Biochemist: The target is the N-acetyltransferase GCN5 from Chloroflexota.

Target sequence: MQPIETSRLIIREYTLSDLDAAHRLQVECFGADADSLDVTRDWLAWSVASYRNLARLYQPPYGDYLVALKDTGEAVGSVGLVSQGVPWRTLPAFQGEAPRDGLVQPEYGLFWGIYPAYQQRGYAAEAAKAMIDFVFHGLHARRVVASTDRANIASQAVMKKVGMMVYHNPTNEPFWFEVVGVLENGG

Starting nanobody, numbered sequentially along its chain: QVKLEESGGGLVQAGGSLRLSCAASGSGSFIVAIGWFRQAPGKEREFVADINLIGGITYYADSVKGRFTIYRDNYKNTVYLQMNSLKPEDTAVYYCNALRASFGINYWGQGTQVTVSS

Co-folded model of the target and the binder:
Amino acid sequence: MQPIETSRLIIREYTLSDLDAAHRLQVECFGADADSLDVTRDWLAWSVASYRNLARLYQPPYGDYLVALKDTGEAVGSVGLVSQGVPWRTLPAFQGEAPRDGLVQPEYGLFWGIYPAYQQRGYAAEAAKAMIDFVFHGLHARRVVASTDRANIASQAVMKKVGMMVYHNPTNEPFWFEVVGVLENGG
Amino acid sequence: QVKLEESGGGLVQAGGSLRLSCAASGSGSFIVAIGWFRQAPGKEREFVADINLIGGITYYADSVKGRFTIYRDNYKNTVYLQMNSLKPEDTAVYYCNALRASFGINYWGQGTQVTVSS
């Protein structure tokens, strides 16, 4: 994926030299063990290889992308795309779309993480908006989704800021699916 | 964060059976698989089995194929490991593991002891 610029940010592919930035995100945002650097290195090597390989196979640019300040190059977080199954039958608003046999279709799943020191500055919403624009106008996707938990109020606020409708699973099943943001492409 | 609580460990004679349970709770966003690893004293933690949460696809280590079955309860957010034809070599602390799709992160339970006597 070519780099994407916003007013304050550059969203770009990770390189092998970004190991410390990637590990910091895993530890500070997602609870990884501080001693997990070798695990991060293996994941980073796979991620870097994936950009070219997905492009050569004409696949969407799934994966993780570094979010940096445009002026300094300083890393502030990560944003990315995943192929995500959504259990639409768990959501009352989507009962007419859900396959009755429980079959799923992949969605473009958007995700983000901003270092705690850089939160509350609008960077997550800015990066997410840029990715949504790429998904809608570059990939011509019908919609984009994002998932989070009920307790993650900050991510839900980002979903609302980028124009997603936010839906709550009324049950505890499945436990990995509590809150989903959905944004349809208006054309 | 996801929280994983294992149960069902214990002492069993060779040839016997146990069923381990892993109850998942808390923040489960982007978790794609739940499974089991085990660690015997003085050995590295090794993969046992996992199950994909959306498709239900299972994978097994060669050492347990045909003896162990992993499955889930769609209503209880629980993954089970049925362990049959147990051998002394299966003696280990068994850890539940959850794999996050984004950022390559694994989450772990605290473990449950399985001891197989000869």
């Amino acid at each position: 994926m070519q780099p994407i610029e916003t007013s304050r940010l550059i969203i770009r592919e990770y390189t092998l030299s970004d190991l410390d930035a990637a590990h910091r995100l895993q530890v500070e945002c997602f609870g990884a063990d501080a001693d997990s650097l070798d695990v991060t290195r293996d994941w980073l090597a796979w991620s870097v290889a994936s950009y070219r390989n997905l492009a050569r196979l004409y696949q969407p640019p799934y994966g993780d992308y570094l979010v940096a300040l445009k002026d300094t190059g300083e890393a502030v977080g990560s944003v990315g795309l995943v192929s995500q199954g959504v259990p639409w039958r768990t959501l009352p608003a989507f009962q007419g779309e859900a396959p009755r046999d429980g079959l799923v279709q992949p969605e473009y799943g958007l995700f983000w993480g901003i270092y705690p020191a850089y939160q509350q500055r609008g960077y997550a919403a800015e990066a997410a908006k840029a990715m949504i624009d790429f998904v809608f106008h570059g990939l011509h996707a019908r919609r984009v989704v994002a998932s989070t938990d009920r307790a993650n109020i900050a991510s839900q606020a980002v979903m609302k800021k980028v124009g997603m409708m936010v839906y709550h699973n009324p049950t505890n099943e499945p436990f990995w699916f509590e809150v989903v943001g959905v944004l349809e492409n208006g054309g | 964060q996801v929280k994983l609580e294992e149960s069902g460990g214990g002492l069993v004679q060779a040839g016997g059976s146990l069923r381990l349970s892993c109850a998942a709770s808390g923040s489960g966003s982007f978790i794609v698989a739940i499974g089991w690893f085990r660690q015997a004293p003085g050995k590295e933690r090794e993969f046992v089995a996992d199950i994909n949460l959306i498709g239900g696809i299972t994978y097994y280590a060669d050492s347990v194929k045909g003896r162990f079955t992993i499955y889930r309860d769609n209503y209880k957010n629980t993954v089970y490991l049925q362990m049959n034809s147990l051998k002394p070599e299966d003696t280990a602390v068994y850890y539940c593991n959850a794999l996050r799709a984004s950022f390559g992160i694994n989450y772990w339970g605290q473990g449950t002891q399985v001891t197989v006597s000869s």

Structural biologist: All the structures and binding outcomes here are computed predictions, not measurements.

Biochemist: The first trial makes G28N, F103M and Y107H in the binder. What happens?

Structural biologist: G28 in CDR1 grazes target F175 and W176. In CDR3, F103 nestles among target L25, F30, D64, S78 and F111, while Y107 hydrogen-bonds to the backbone of target F30. Predicted affinity is about unchanged, so the starting design remains the parent, the best so far. M103 reaches target Y14, A22 and W43, but H107 and binder S27 and S29 lose hydrogen bonds. Gains and losses may cancel.

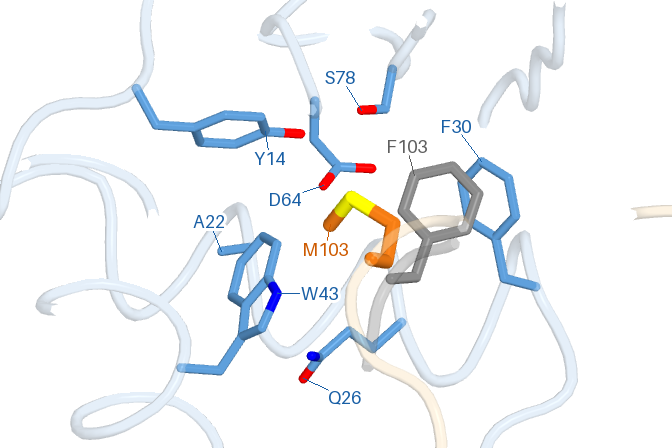
Binder F103M, with the old side chain gray, the new one orange, and target residues including Y14, W43 and D64 blue. Dashes in these pictures mark polar contacts in a single prediction; the text goes by what most predictions agree on, which may be fewer bonds.

Biochemist: What about S29R, L53W and F103S?

Structural biologist: S29 hydrogen-bonds to the target backbone at T148 and D149, L53 in CDR2 rests against target F175 and W176, and F103 occupies its pocket. Predicted affinity falls sharply. The binder cannot be placed reliably, so crowding by the larger residues and an underfilled pocket are only possibilities.

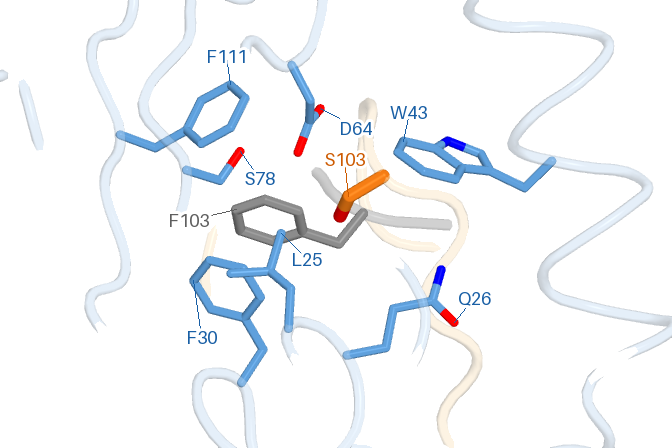
Binder F103S with target L25, F30, D64 and F111.

Biochemist: And G104L alone, in CDR3?

Structural biologist: The glycine just brushes target W43. Predicted affinity holds about level, and the parent stays. Leucine lies against W43, so there seems to be room for a side chain, though filling it brings no evident benefit.

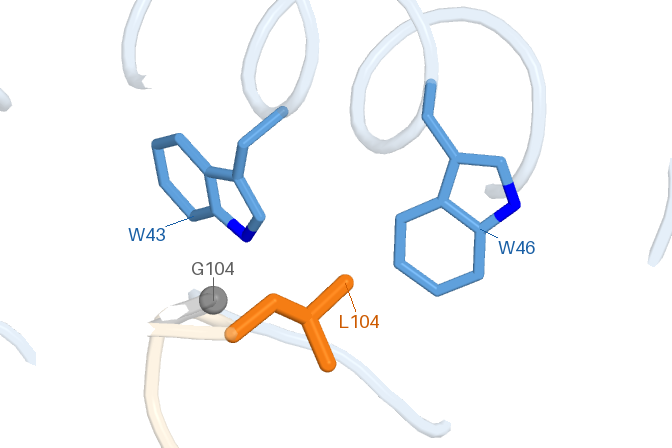
Binder G104L with target W43 and W46.

Biochemist: How do S27Y, S29T and I31M fare in CDR1?

Structural biologist: S27 hydrogen-bonds to target D149, S29 bonds to the backbone there and at T148, and I31 touches target F175. There is a large fall in predicted affinity, with no dependable binding arrangement. Tyrosine might be too bulky to replace a small polar contact, but no change is isolated.

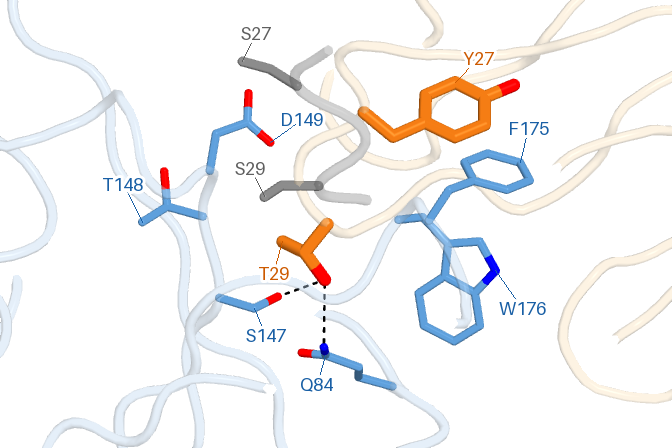
Binder S29T and S27Y with target T148, D149 and F175.

Biochemist: What does I105V do?

Structural biologist: I105, in CDR3, leans on target Q26 and F30. Predicted affinity hardly moves, and the change is not kept. Valine touches the same residues, suggesting that isoleucine's extra carbon is dispensable.

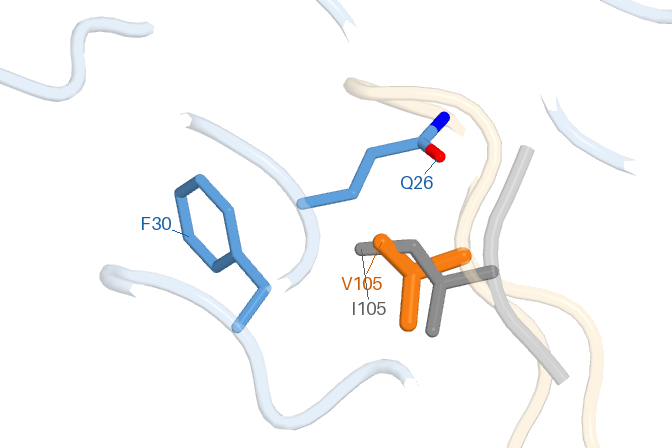
Binder I105V with target Q26 and F30.

Biochemist: And I34K?

Structural biologist: I34, in CDR1, sits against target F175. Predicted affinity falls steeply, and no trustworthy complex emerges. The likely reason is that lysine puts a charge where a nonpolar side chain met the aromatic ring, and shielding a charge from water is costly.

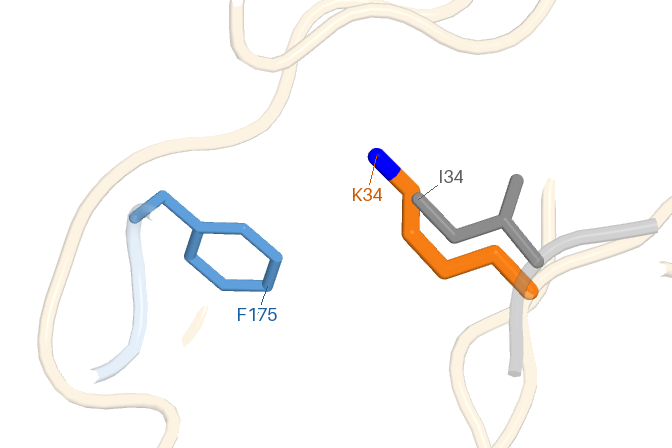
Binder I34K with target F175.

Biochemist: What comes of G26S, S102F and F103Y?

Structural biologist: G26 in CDR1 lightly touches target F175 and E178. In CDR3, S102 meets target F111, which also lines the pocket holding F103. Predicted affinity falls. The binder's placement is uncertain, so contacts cannot say why, though an extra ring and a tyrosine hydroxyl could crowd that pocket.

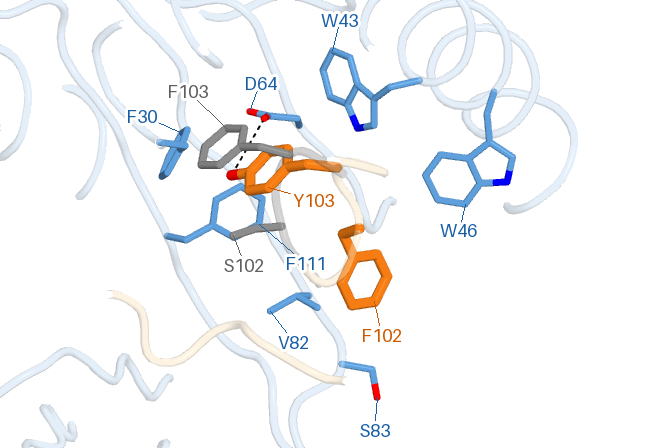
Binder F103Y and S102F with target F30, W43, D64 and F111.

Biochemist: Next come F30L, F103M and I105V, all in the binder.

Structural biologist: The binder's own F30, in CDR1, contacts target V82, F111 and S147. F103 is in its pocket, and I105 lies against target Q26 and F30. Predicted affinity rises, and this design becomes the parent. L30 makes only light contacts, while V105 adds target A32. M103 engages target W43, and its backbone gains a hydrogen bond to target D64 while keeping that to Q26. Flexible methionine may fit the pocket better than a rigid ring. Still, F103M and I105V each appear in earlier trials without a gain, so the credit belongs to the combination.

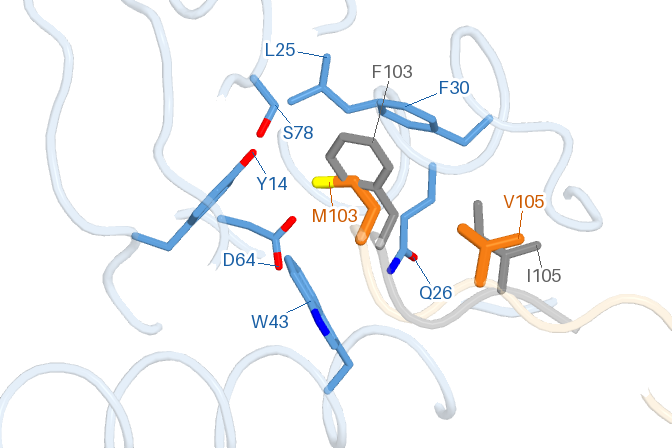
Binder F103M and I105V with target Q26, F30, W43 and D64.

Biochemist: What does Y107H do on that parent?

Structural biologist: Y107 still hydrogen-bonds to the backbone of target F30. With histidine, predicted affinity rises, and the change is carried forward. H107 settles against target G31. Elsewhere, binder L30 gains contact with target F111, S102 with target F30, and M103 with target Y14. The smaller ring may let the loops seat more closely. That apparently depends on context, since the first trial includes this change without a net gain.

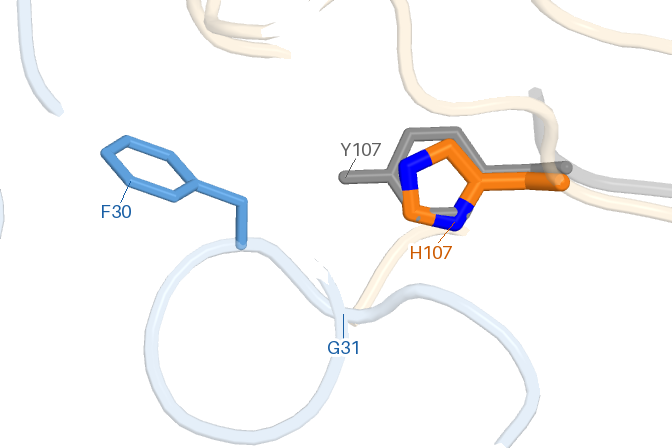
Binder Y107H with target F30 and G31.

Biochemist: How about V105P?

Structural biologist: V105 touches target Q26 and A32. Predicted affinity falls a long way. Proline contacts target F30 instead, binder S102 loses its contact with that residue, and binder S29 loses its hydrogen bond to target T148. Proline restricts the backbone and lacks an amide hydrogen, so it probably reshapes CDR3.

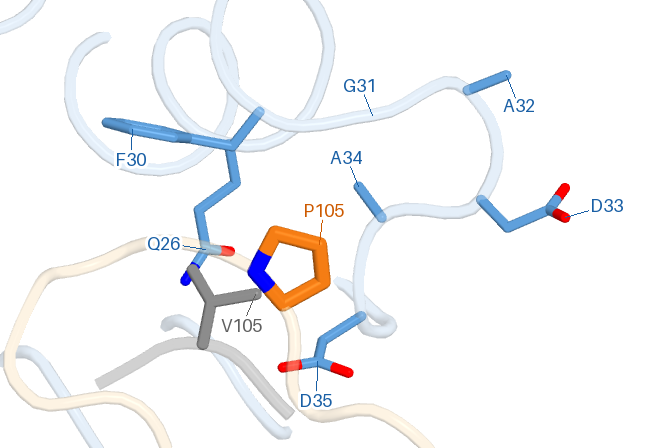
Binder V105P with target Q26, F30 and A32.

Biochemist: And R100W, also in CDR3?

Structural biologist: In this parent, R100 only skims target F30. The result is a steep fall in predicted affinity. Tryptophan makes similarly faint contact. Binder L30 and A101 gain contact with target V82, while binder G28 and S29 lose hydrogen bonds to target D149 and T148, respectively. The harm may be indirect, with the bulky ring shifting the loops.

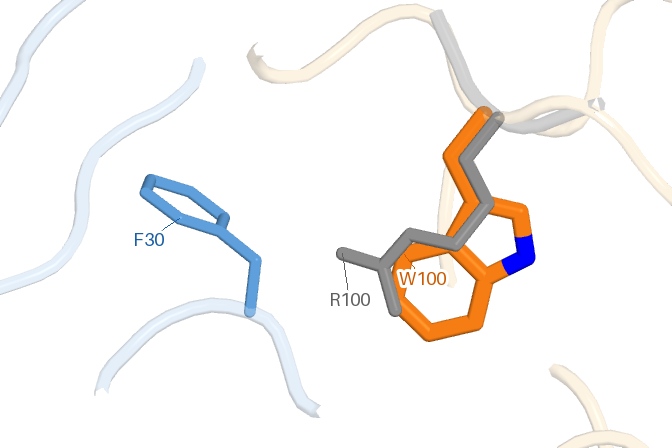
Binder R100W with target F30.

Biochemist: What follows from G26P, S29G and L30P?

Structural biologist: G26 grazes target F175 and E178, S29 bonds to target T148 and D149, and L30 meets target F111. Predicted affinity falls. P26 rests on target E178 and P30 on target Q84, but G29 lacks the serine's hydrogen bonds. Losing those and the F111 contact may outweigh the gains, though all three changes also alter backbone flexibility.

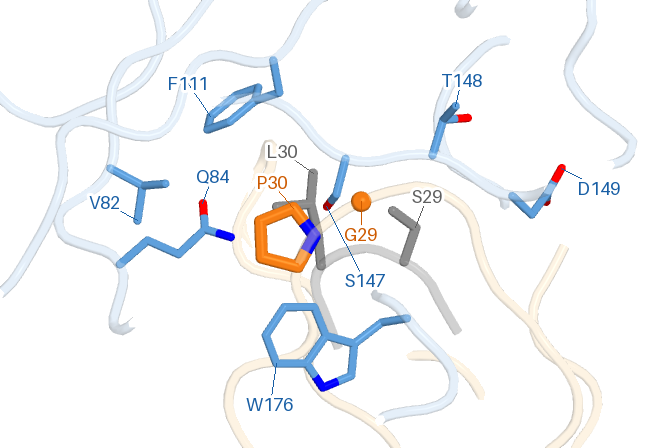
Binder S29G and L30P with target Q84, F111, T148 and D149.

Biochemist: What about G28N, I34L and N52D?

Structural biologist: The backbone of G28 bonds to target D149, I34 touches target F175, and N52 in CDR2 has no consistent partner. Predicted affinity stays much the same, leaving the parent in place. N28 keeps the bond and lies against target F175 and W176, L34 loosens against F175, and D52 stays unengaged. The small differences may balance.

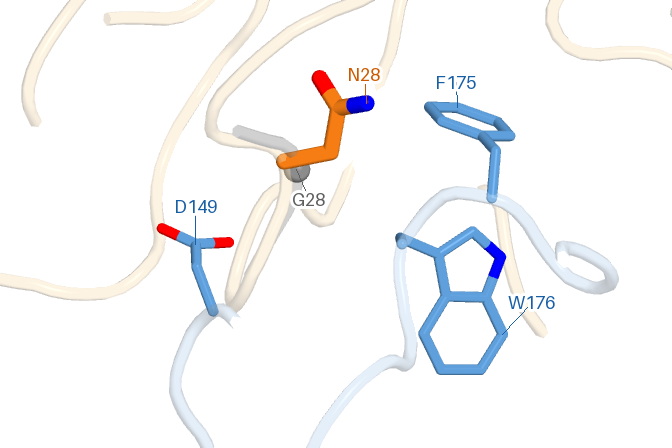
Binder G28N with target D149, F175 and W176.

Biochemist: And G26P, S27R and L53M?

Structural biologist: G26 is at the edge of target F175 and E178, S27 now only brushes target D149, and L53 rests on target W176. Here predicted affinity falls heavily. P26 has no lasting contact, and R27 makes only glancing ones despite the nearby acidic residues. M53 touches target F175 and W176, while binder G28 loses its bond to target D149 and binder I54 leaves target G85. A distorted CDR1 is plausible, but the changes cannot be separated.

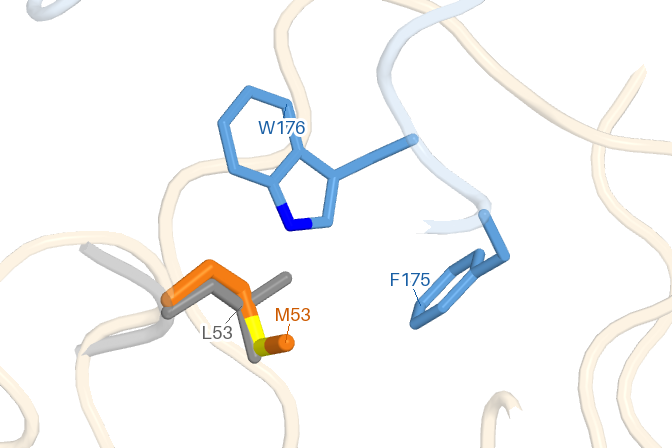
Binder L53M with target F175 and W176.

Biochemist: How do S29T, L53I and I54L compare with the parent?

Structural biologist: S29 bonds to target T148 and D149. L53 and I54 in CDR2 both touch target W176, with I54 also reaching target G85. Predicted affinity is essentially level, and none is kept. T29 hydrogen-bonds to D149, and I53 and L54 still meet W176, so similar chemistry seems to serve. Binder G28 again loses its bond, which suggests that this loss alone does not explain the previous trial.

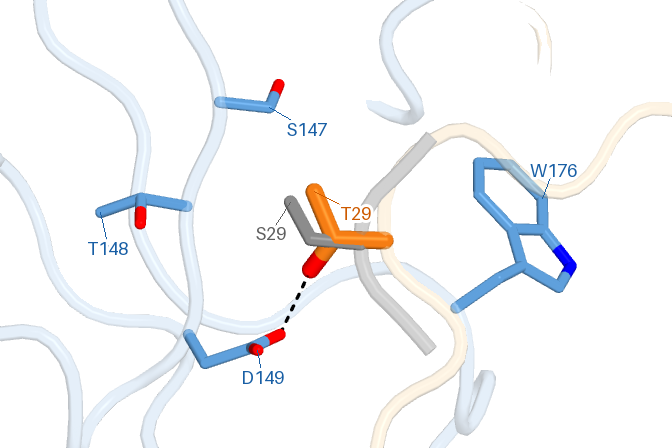
Binder S29T with target S147, T148 and D149.

Biochemist: What does I34L do by itself?

Structural biologist: I34 lies against target F175. Little happens to predicted affinity, and the parent stands. Leucine keeps that contact, although binder M103 loses target S78. Set beside I34K, this suggests that nonpolar character matters more here than exact shape.

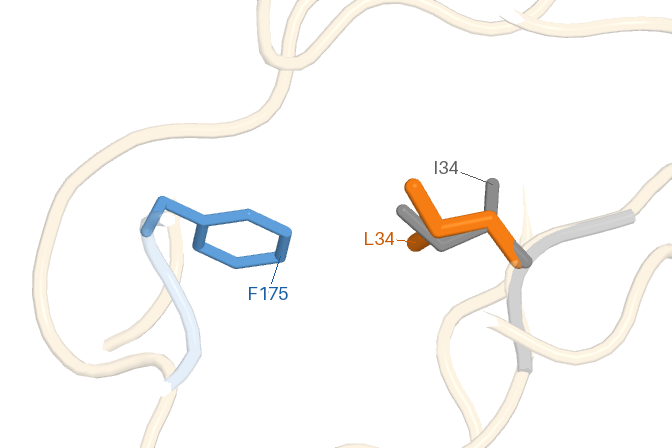
Binder I34L with target F175.

Biochemist: And I54D?

Structural biologist: I54 contacts target G85 and W176. Predicted affinity is about the same, so the parent is retained. Aspartate only grazes those residues. Perhaps this position is exposed enough for a charge to stay in water, and its packing contributes little.

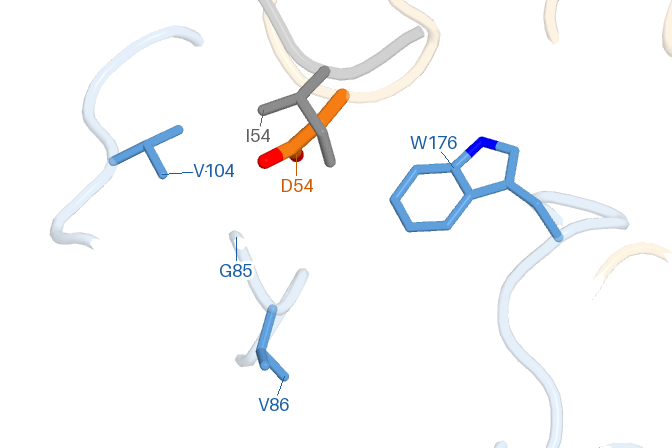
Binder I54D with target G85 and W176.

Biochemist: Which design comes out best overall?

Structural biologist: The one carrying F30L, F103M, I105V and Y107H. Its predicted affinity is far above that of the start, and its modelled interface is moderately confident.

Final sequence: QVKLEESGGGLVQAGGSLRLSCAASGSGSLIVAIGWFRQAPGKEREFVADINLIGGITYYADSVKGRFTIYRDNYKNTVYLQMNSLKPEDTAVYYCNALRASMGVNHWGQGTQVTVSS

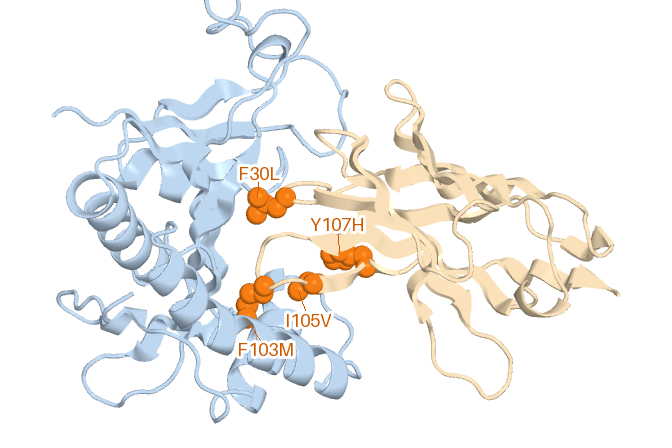
The whole final complex, with the target pale blue, the binder pale orange and side chains that differ from the start as orange spheres.

Biochemist: So what does this target want from a binder?

Structural biologist: The predictions favor a CDR3 that puts a flexible, nonpolar methionine at 103 into the pocket lined by target Y14, L25, F30 and W43, with backbone hydrogen bonds to target Q26, W43 and D64. Around it, they favor a small serine at 102, valine or isoleucine at 105 and, in this setting, histidine at 107. Leucine at binder 30 meets target F111.

At the other patch, they favor a small hydroxyl-bearing residue at binder 29 beside target T148 and D149, and aliphatic residues at binder 34 and 53 against target F175 and W176. The binder's framework residues A24 and N77 also contact F175. Binder positions 54 and 104 appear more forgiving.

The predictions argue most directly against lysine at binder 34, proline at 105 and tryptophan at 100. Bulky residues at 27 or 29, prolines in CDR1, and serine or tyrosine at 103 also look unfavorable, though that evidence comes only from combined changes.